# Substitutions in a nanobody designed against a Georgenia Hpt domain-containing protein

Target, an Hpt domain-containing protein from Georgenia: MLSELLQERTTVARIVHEVETSAGRAQVSEVLLDPAPLRALVDDLGLEVAQVFVQRFVHQLPFRVDQLRLAVRAGDAEREYDAAHSLASASSMVGARALSWIALDWATAAVTGRRTPGLAGLVRLRRVASETLAILGGDPS

Starting nanobody, numbered sequentially along the chain: QVQLQESGGGLVQAGGSLRLSCAVSGISLSYLWMYWYRQAPGKQRELVAIILDDGLTAYADSAKGRFTISRDNTKNTVYLQMDNLKPEDTAVYYCNANLAGVHYWGQGTQVTVSS

Modelled complex:
């Protein structure tokens, strides 16, 4: 099935294929991206729809990170929760595991009244976001 | 805290229509990816439709062209319009929300399509 579609060589097709081989490339790749959510999207909705979801996530990710930054700068805990939670939900849908984890922890801190990572935490978040984009936005080129 | 309640199921003849509703409380729909699943007796639960927090929709092959998922943020409610119903659509239909990887389920609503 997916091997026949390798001519398309999309990020989604590549990720699903690697799950089936179990060879899992670098440990960094497994920490950054969990193939299971994308595999489920492909099984449920088809490869083309899964590709649209990934493309939409990649396109929107910088804006989602910026919304969190703006909420932190404004000192608005409710906006901070909303932005972090939105980022966590979108990340989990496409299997962006590291991003989802960081954002969920952020949202949890914001809603429980604990100290969030704040502006300093955005350094780590942006780095992980950039690494995730490189994987999800990488064409077969 | 987050709760989902489905309604609108019932008995309908083949070729008929139903509209399911899923009322969400405890959080705004604007932050949720919402799903409809269904499970027929003796079968695995299957995805029917998704609507993303920005309104993008997608459908399983069995639903394409016949079902429409939508939402109304002012009523915090998600809908599934089901047209041209077939006996094969008989199932319990579940609303589901993905909140940062945690899924919340409604109780389900029975849809029965008679031939």

All structures and outcomes here are computed predictions, and none is an experimental measurement.

## 1. I50R and Y59F

Both substitutions are in the nanobody's CDR2, where I50 rests against target F53 and Y59 grazes target L45. The variant's predicted grip is much looser than that of the starting design, which remains the reference.

No reliable binding arrangement emerges. Arginine's charge may be a poor match for the nonpolar surface around F53, but its effect cannot be separated from the removal of the Y59 hydroxyl.

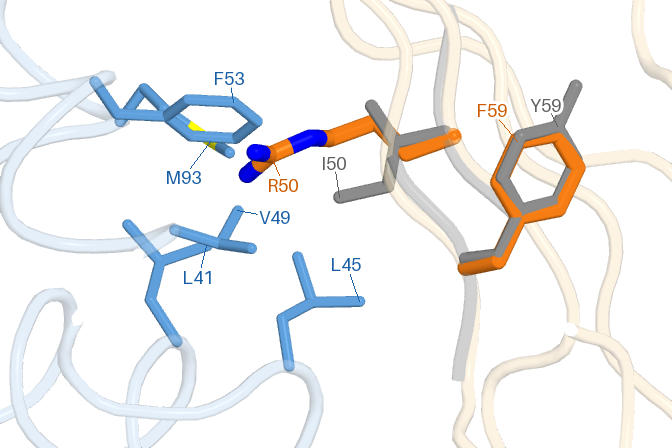
I50R and Y59F overlaid on the reference pose near target L45, F53 and M93, with old side chains gray, new ones orange and target residues blue. Throughout, dashed lines are the polar contacts of just the one model drawn; the text counts only contacts that most of the models share.

## 2. L56W

Binder L56, in CDR2, lies against target F53 and R56. With tryptophan here, binding is predicted to be on par with the reference, and leucine stays.

The larger ring keeps these contacts and reaches target V52. Elsewhere, binder W33 meets F53 while binder A58 loses it. The site appears to have room for an aromatic group, with gains and losses that may cancel.

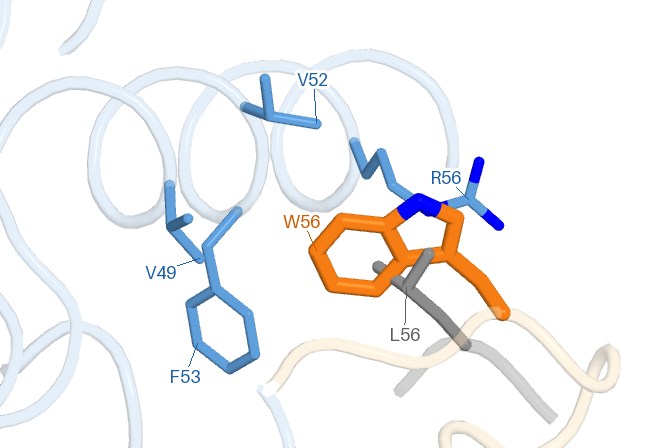
L56W beside target V49, V52, F53 and R56.

## 3. I27N and L52Y

In the binder, I27 of CDR1 brushes target Y81, and L52 of CDR2 sits against target F53. In the model, the pair seems to hurt binding badly, so neither is kept.

The variant cannot be placed on the target with confidence. Tyrosine may crowd F53, or asparagine may unsettle CDR1 by replacing a hydrophobic side chain.

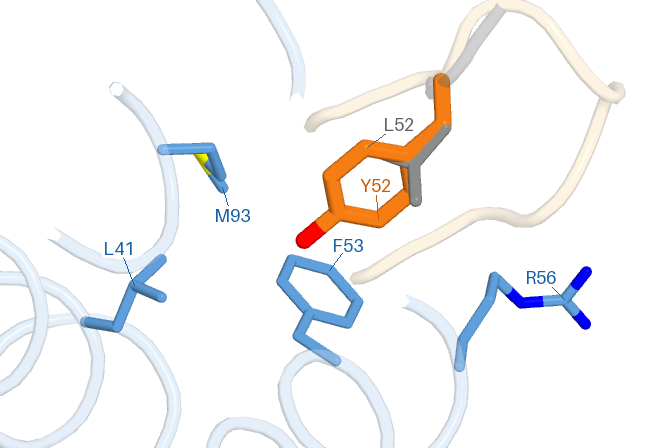
L52Y overlaid on the reference pose, with target L41, F53, R56 and M93.

## 4. I50M and L56A

Binder I50 and L56 both contact target F53, and L56 also meets target R56. This variant shows a large loss in computed affinity, leaving the reference unchanged.

Its position on the target is uncertain. Alanine removes most of a side chain that covers F53, while methionine replaces a branched residue with a more flexible one. Either could loosen this hydrophobic cluster.

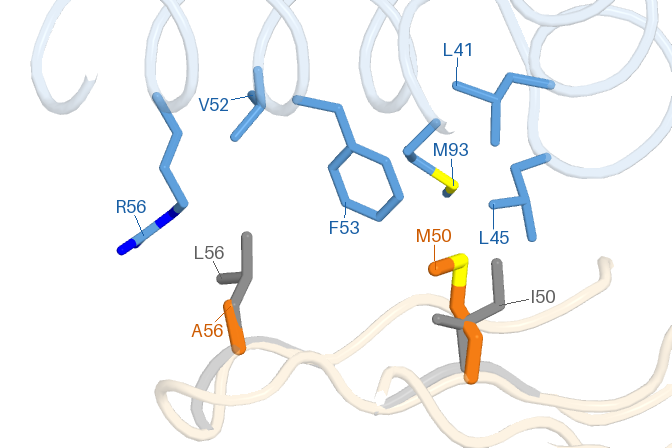
I50M and L56A overlaid on the reference pose, with target L45, V52, F53 and R56 among the residues drawn.

## 5. L56V and A58S

Binder L56 covers target F53 and R56, and nearby A58 nestles against target L45 and F53. The predicted hold on the target is far weaker after these CDR2 substitutions, and both are dropped.

No dependable complex is obtained. Valine has less reach than leucine, and serine brings a hydroxyl to a greasy surface. Both are plausible costs, though neither is tested alone.

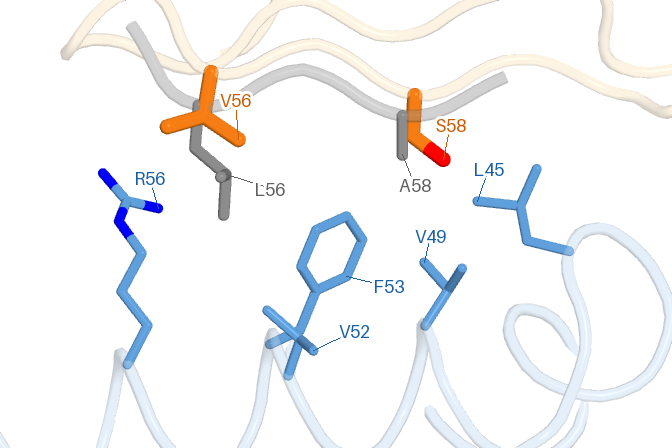
L56V and A58S near target L45, V49, V52, F53 and R56.

## 6. D53N and G101S

Binder D53, in CDR2, forms a salt bridge with target R64, while G101, in CDR3, only skims target S92. The variant is expected to bind much more loosely than the reference and is set aside.

The model settles on no trustworthy arrangement. Asparagine removes the charge that pairs with R64, and serine may restrict a loop shape that glycine allows. Which matters more is unresolved.

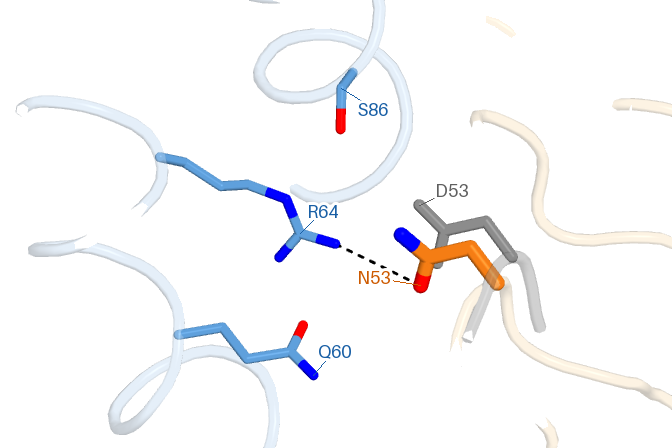
D53N near target Q60, R64 and S86.

## 7. Y31I

Binder Y31, in CDR1, leans on target D82 and hydrogen-bonds to it. Changing it to isoleucine seems not to matter for predicted binding, and the reference keeps tyrosine.

I31 cannot make the side-chain hydrogen bond, but it still touches D82 and adds target H85. In this design, the extra packing may make up for the lost polar interaction.

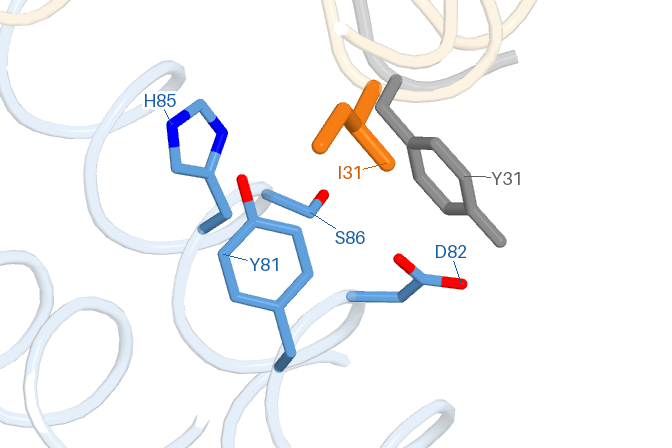
Y31I beside target Y81, D82, H85 and S86.

## 8. A58M

The methyl group of binder A58 fits against target L45 and F53. Methionine brings a large drop in computed affinity and is not carried forward.

The variant has no convincing placement on the target. Here a single substitution is responsible. Since methionine is also nonpolar, size is the likely problem: there may be little space beyond alanine's methyl group.

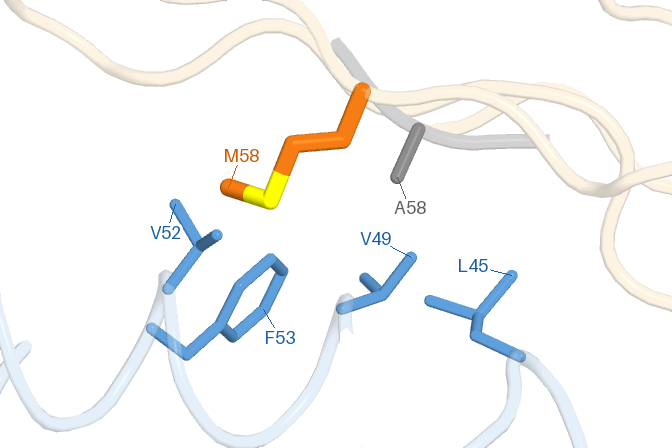
A58M among target L45, V49, V52 and F53.

## 9. W33Y and L56F

Binder W33, in CDR1, lies over target A90 and M93, and binder L56 contacts target F53 and R56. The variant's predicted grip is much tighter than before, and it becomes the reference with both substitutions.

Y33 keeps the tryptophan's contacts, adds target S89 and hydrogen-bonds to the backbone of A90. F56 extends to target V52 while retaining F53 and R56. Binder Y31 also gains contact with target Y81 and H85. Meanwhile, binder D53 loses its salt bridge to target R64, and binder D54 its hydrogen bond to target Q60.

A closer fit along the target's helices probably outweighs those polar losses, although the gain cannot be assigned to either substitution alone.

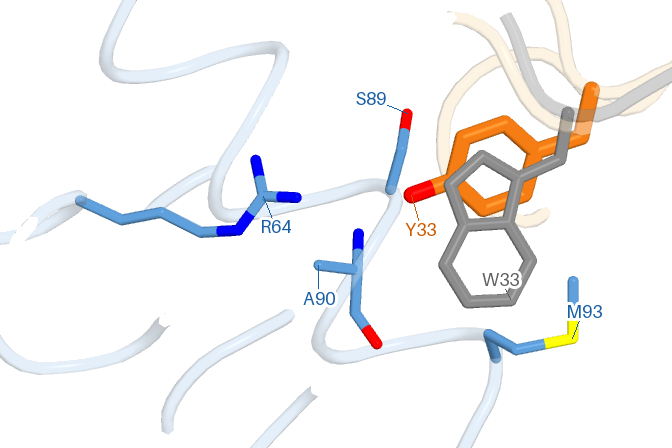
W33Y near target R64, S89, A90 and M93.

## 10. Y31T

In the new reference, binder Y31 spans target Y81, D82 and H85 and hydrogen-bonds to D82. With threonine, the model indicates looser binding, so tyrosine stays.

T31 touches D82, H85 and target S86. It hydrogen-bonds to H85 and makes backbone hydrogen bonds involving H85 and target S89. Binder I50 reaches target M93, and binder D53 regains R64 and bonds to S86.

These additions do not obviously explain a loss. The missing reach to Y81 and the bond to D82 may be worth more in this design, or the new polar contacts may barely repay the cost of displacing water.

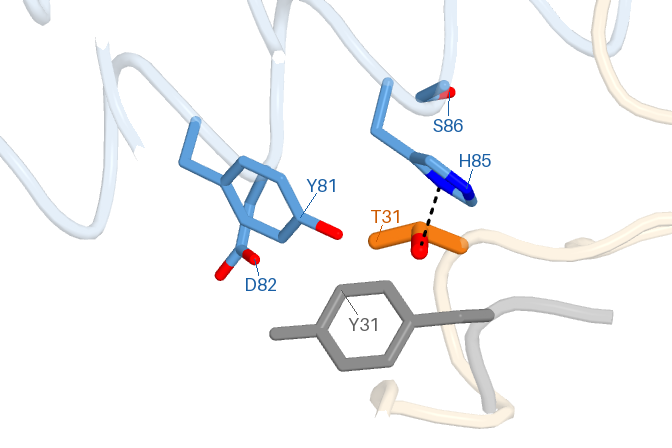
Y31T beside target Y81, D82, H85 and S86.

## 11. I50L

Binder I50 now makes only glancing contact with target L41, L45 and F53. Leucine appears to make no real difference to predicted binding, and isoleucine is retained.

L50 settles more firmly against F53. The two side chains match in size and are both nonpolar, which probably makes them interchangeable here.

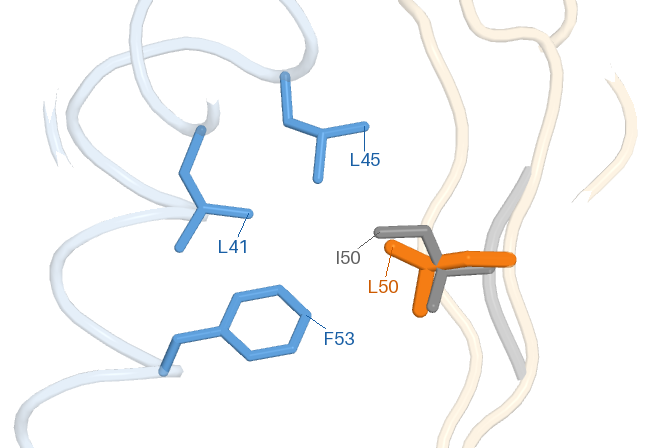
I50L near target L41, L45 and F53.

## 12. Y33M

Binder Y33 lies across target S89, A90 and M93, with a hydrogen bond to the A90 backbone. The methionine variant loses computed affinity and is not adopted.

M33 touches the same residues but lacks the hydrogen bond. Contacts gained between binder I50 and target L45, and between binder D54 and target Q60, do not compensate. This suggests that tyrosine's hydroxyl, perhaps helped by its rigid ring, supplies something that nonpolar bulk cannot.

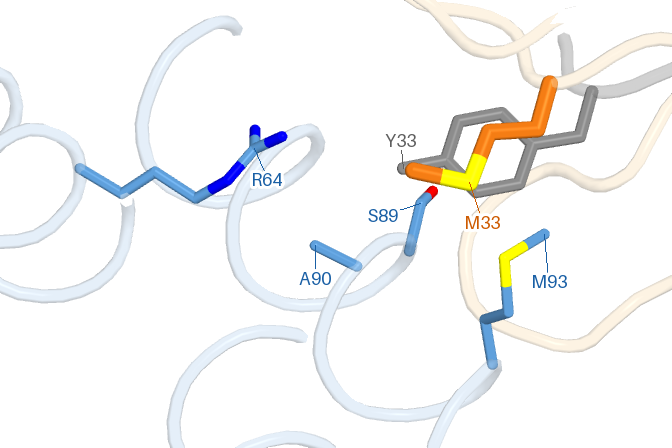
Y33M near target R64, S89, A90 and M93.

## 13. L99N

Binder L99, in CDR3, rests against target H85. With asparagine, the predicted hold on the target is tighter, and this variant becomes the reference.

N99 hydrogen-bonds to H85, and neighboring binder A100 is now in contact with the same histidine. An imidazole ring can donate or accept hydrogen bonds, so a small polar partner probably suits it better than leucine does.

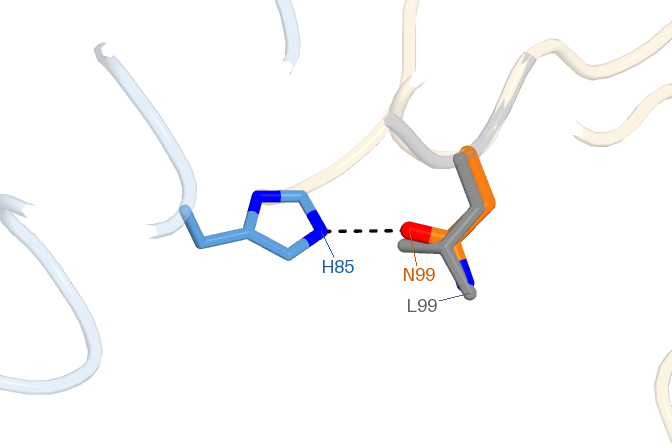
L99N beside target H85.

## 14. Y33W and A100R

Binder Y33 contacts target S89 and M93 and bonds to the backbone of target A90. Binder A100, in CDR3, is tucked against target H85 and A88. The variant is predicted to bind far more loosely than the reference, and both substitutions are discarded.

W33 retains only M93, and R100 lies against target L104 instead of H85 and A88. Binder Y31 gains a backbone hydrogen bond with S89, and binder I50 presses closer to target F53. Losing the A90 bond and forcing a long, charged residue into alanine's space could both contribute.

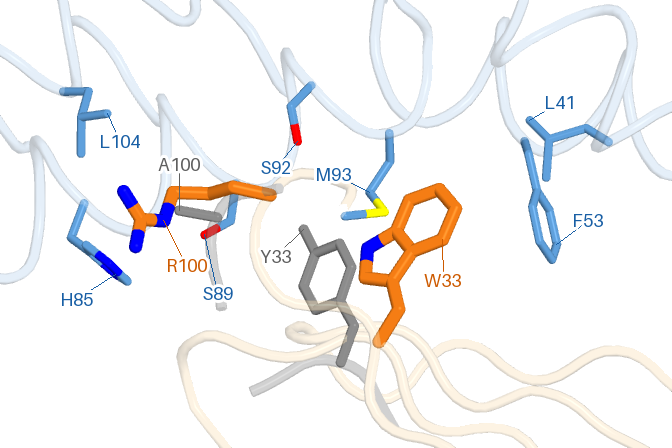
Y33W and A100R, with target H85, S89, M93 and L104 among the residues drawn.

## 15. Y31N and D54H

Binder Y31 covers target Y81, D82 and H85 and bonds to D82, while binder D54, in CDR2, forms a salt bridge with target R56. Together the substitutions seem to do serious harm to modelled binding, and the reference stands.

N31 only grazes D82, H85 and target S89. H54 loses the salt bridge and makes faint contact with target R64. Binder Y33 also loses its bond to target A90, although binder I50 sits more firmly on target F53. Weakening separate anchors at once probably explains the size of the drop.

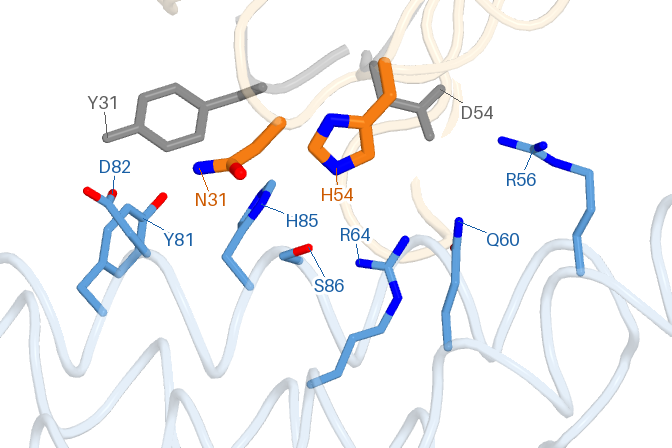
Y31N and D54H, with target R56, R64, Y81, D82 and H85 among the residues drawn.

## 16. Y31L

This substitution changes only binder Y31, the ring that meets target Y81, D82 and H85 and bonds to D82. Computed affinity falls, so Y31 is kept.

L31 touches only D82. Binder L52 gains target M93, but binder Y33 loses its bond to target A90 and binder A100 loses target A88. Tyrosine may therefore help seat its neighbors. The earlier tolerance of isoleucine fits this reading, since it comes from the starting design, where Y31 engages only D82 and position 33 has no bond to A90.

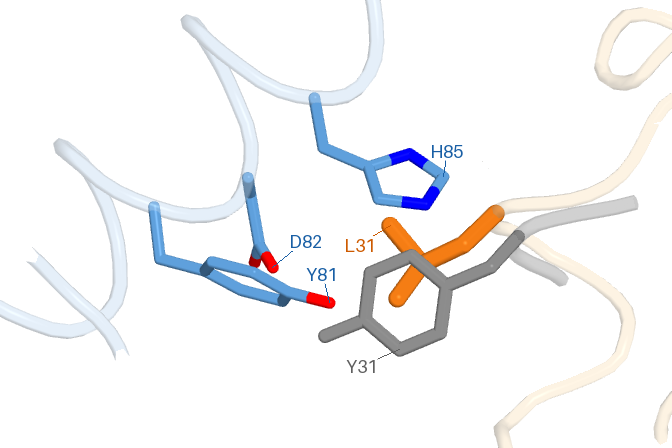
Y31L beside target Y81, D82 and H85.

## 17. N99D

Binder N99 hydrogen-bonds to target H85. With aspartate, the predicted grip is no tighter or looser than before, and asparagine remains in the reference.

D99 preserves the bond, and binder A100 adds contact with target S89. The similar outcomes for amide and carboxylate suggest that the hydrogen bond matters more than the charge.

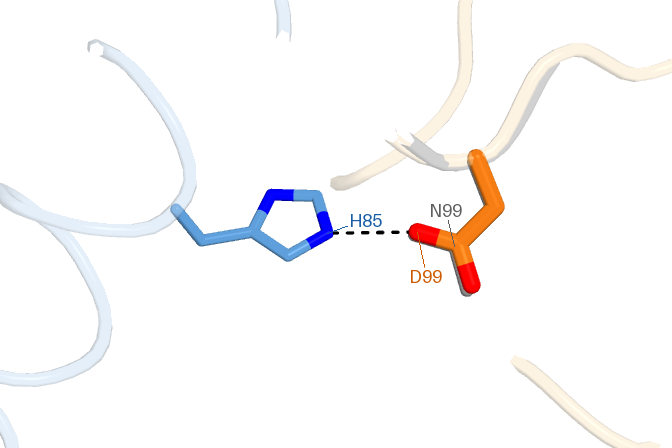
N99D beside target H85.

## 18. Y35L and F56E

Binder Y35, in CDR1, lightly touches target M93, and binder F56 lies against target V52, F53 and R56. The variant is expected to bind far more weakly than the reference and is not kept.

L35 has no lasting target contact, and E56 only brushes R56, with no salt bridge despite their opposite charges. Binder A100 loses target H85. New contacts from binder Y31, I50 and L52 to target S89, F53 and R56, respectively, do not make up the difference. Uncovering V52 and F53 is a likely cost, though Y35L may share the responsibility.

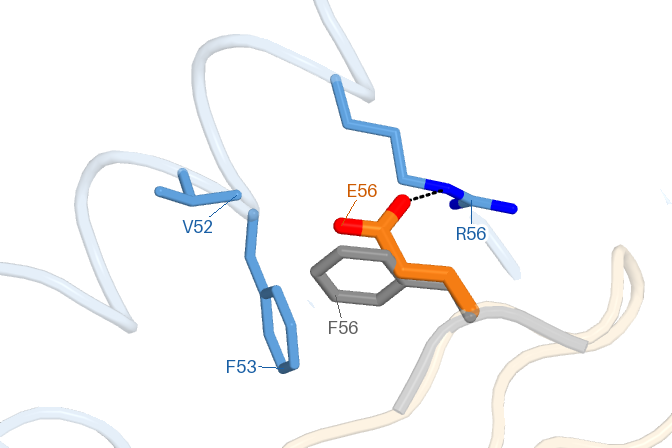
F56E near target V52, F53 and R56.

## The resulting design

The best design overall is variant 13, carrying W33Y, L56F and L99N. It is predicted to bind far better than the starting nanobody, and its interface is modelled with confidence.

Final sequence: QVQLQESGGGLVQAGGSLRLSCAVSGISLSYLYMYWYRQAPGKQRELVAIILDDGFTAYADSAKGRFTISRDNTKNTVYLQMDNLKPEDTAVYYCNANNAGVHYWGQGTQVTVSS

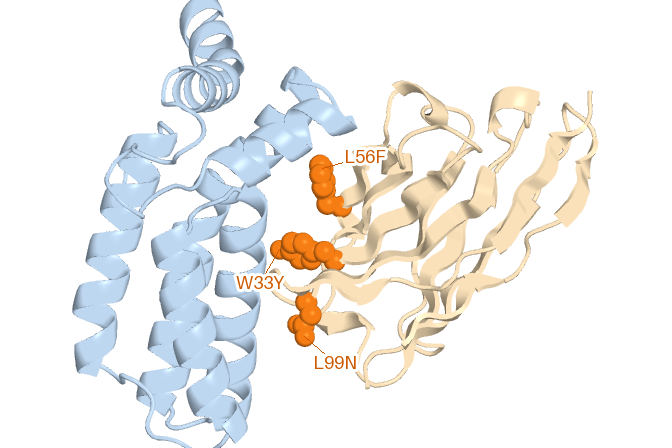
The final complex, with the target pale blue, the binder pale orange and the side chains that differ from the start shown as orange spheres.

## What the predictions favor

Around target L45, V52 and F53, the predictions favor nonpolar side chains of well-matched size. Binder F56 covers V52, F53 and R56, L52 adds to the packing at F53, and a small A58 fits against L45 and F53. Position 50 accepts isoleucine or leucine. Framework L47 contacts target D44 and L45 but is untested. Binder D54 supplies a salt bridge to R56, whereas the starting bridge from binder D53 to target R64 is absent from the best design.

From target Y81 to M93, they favor packing combined with well-placed hydrogen bonds. Binder Y31 spans Y81, D82 and H85 and bonds to D82, while Y33 covers S89 and M93 and bonds to the A90 backbone. Binder position 99 suits asparagine or aspartate as a partner for H85, with a compact A100 against H85 and A88.

The clearest things to avoid in the binder are methionine's bulk at 58 and, in the improved designs, replacing either tyrosine at 31 or 33 with a smaller nonaromatic residue. Small or acidic residues at 56, arginine at 50 or 100, tyrosine at 52 and histidine at 54 also look unfavorable, though that evidence comes only from paired substitutions.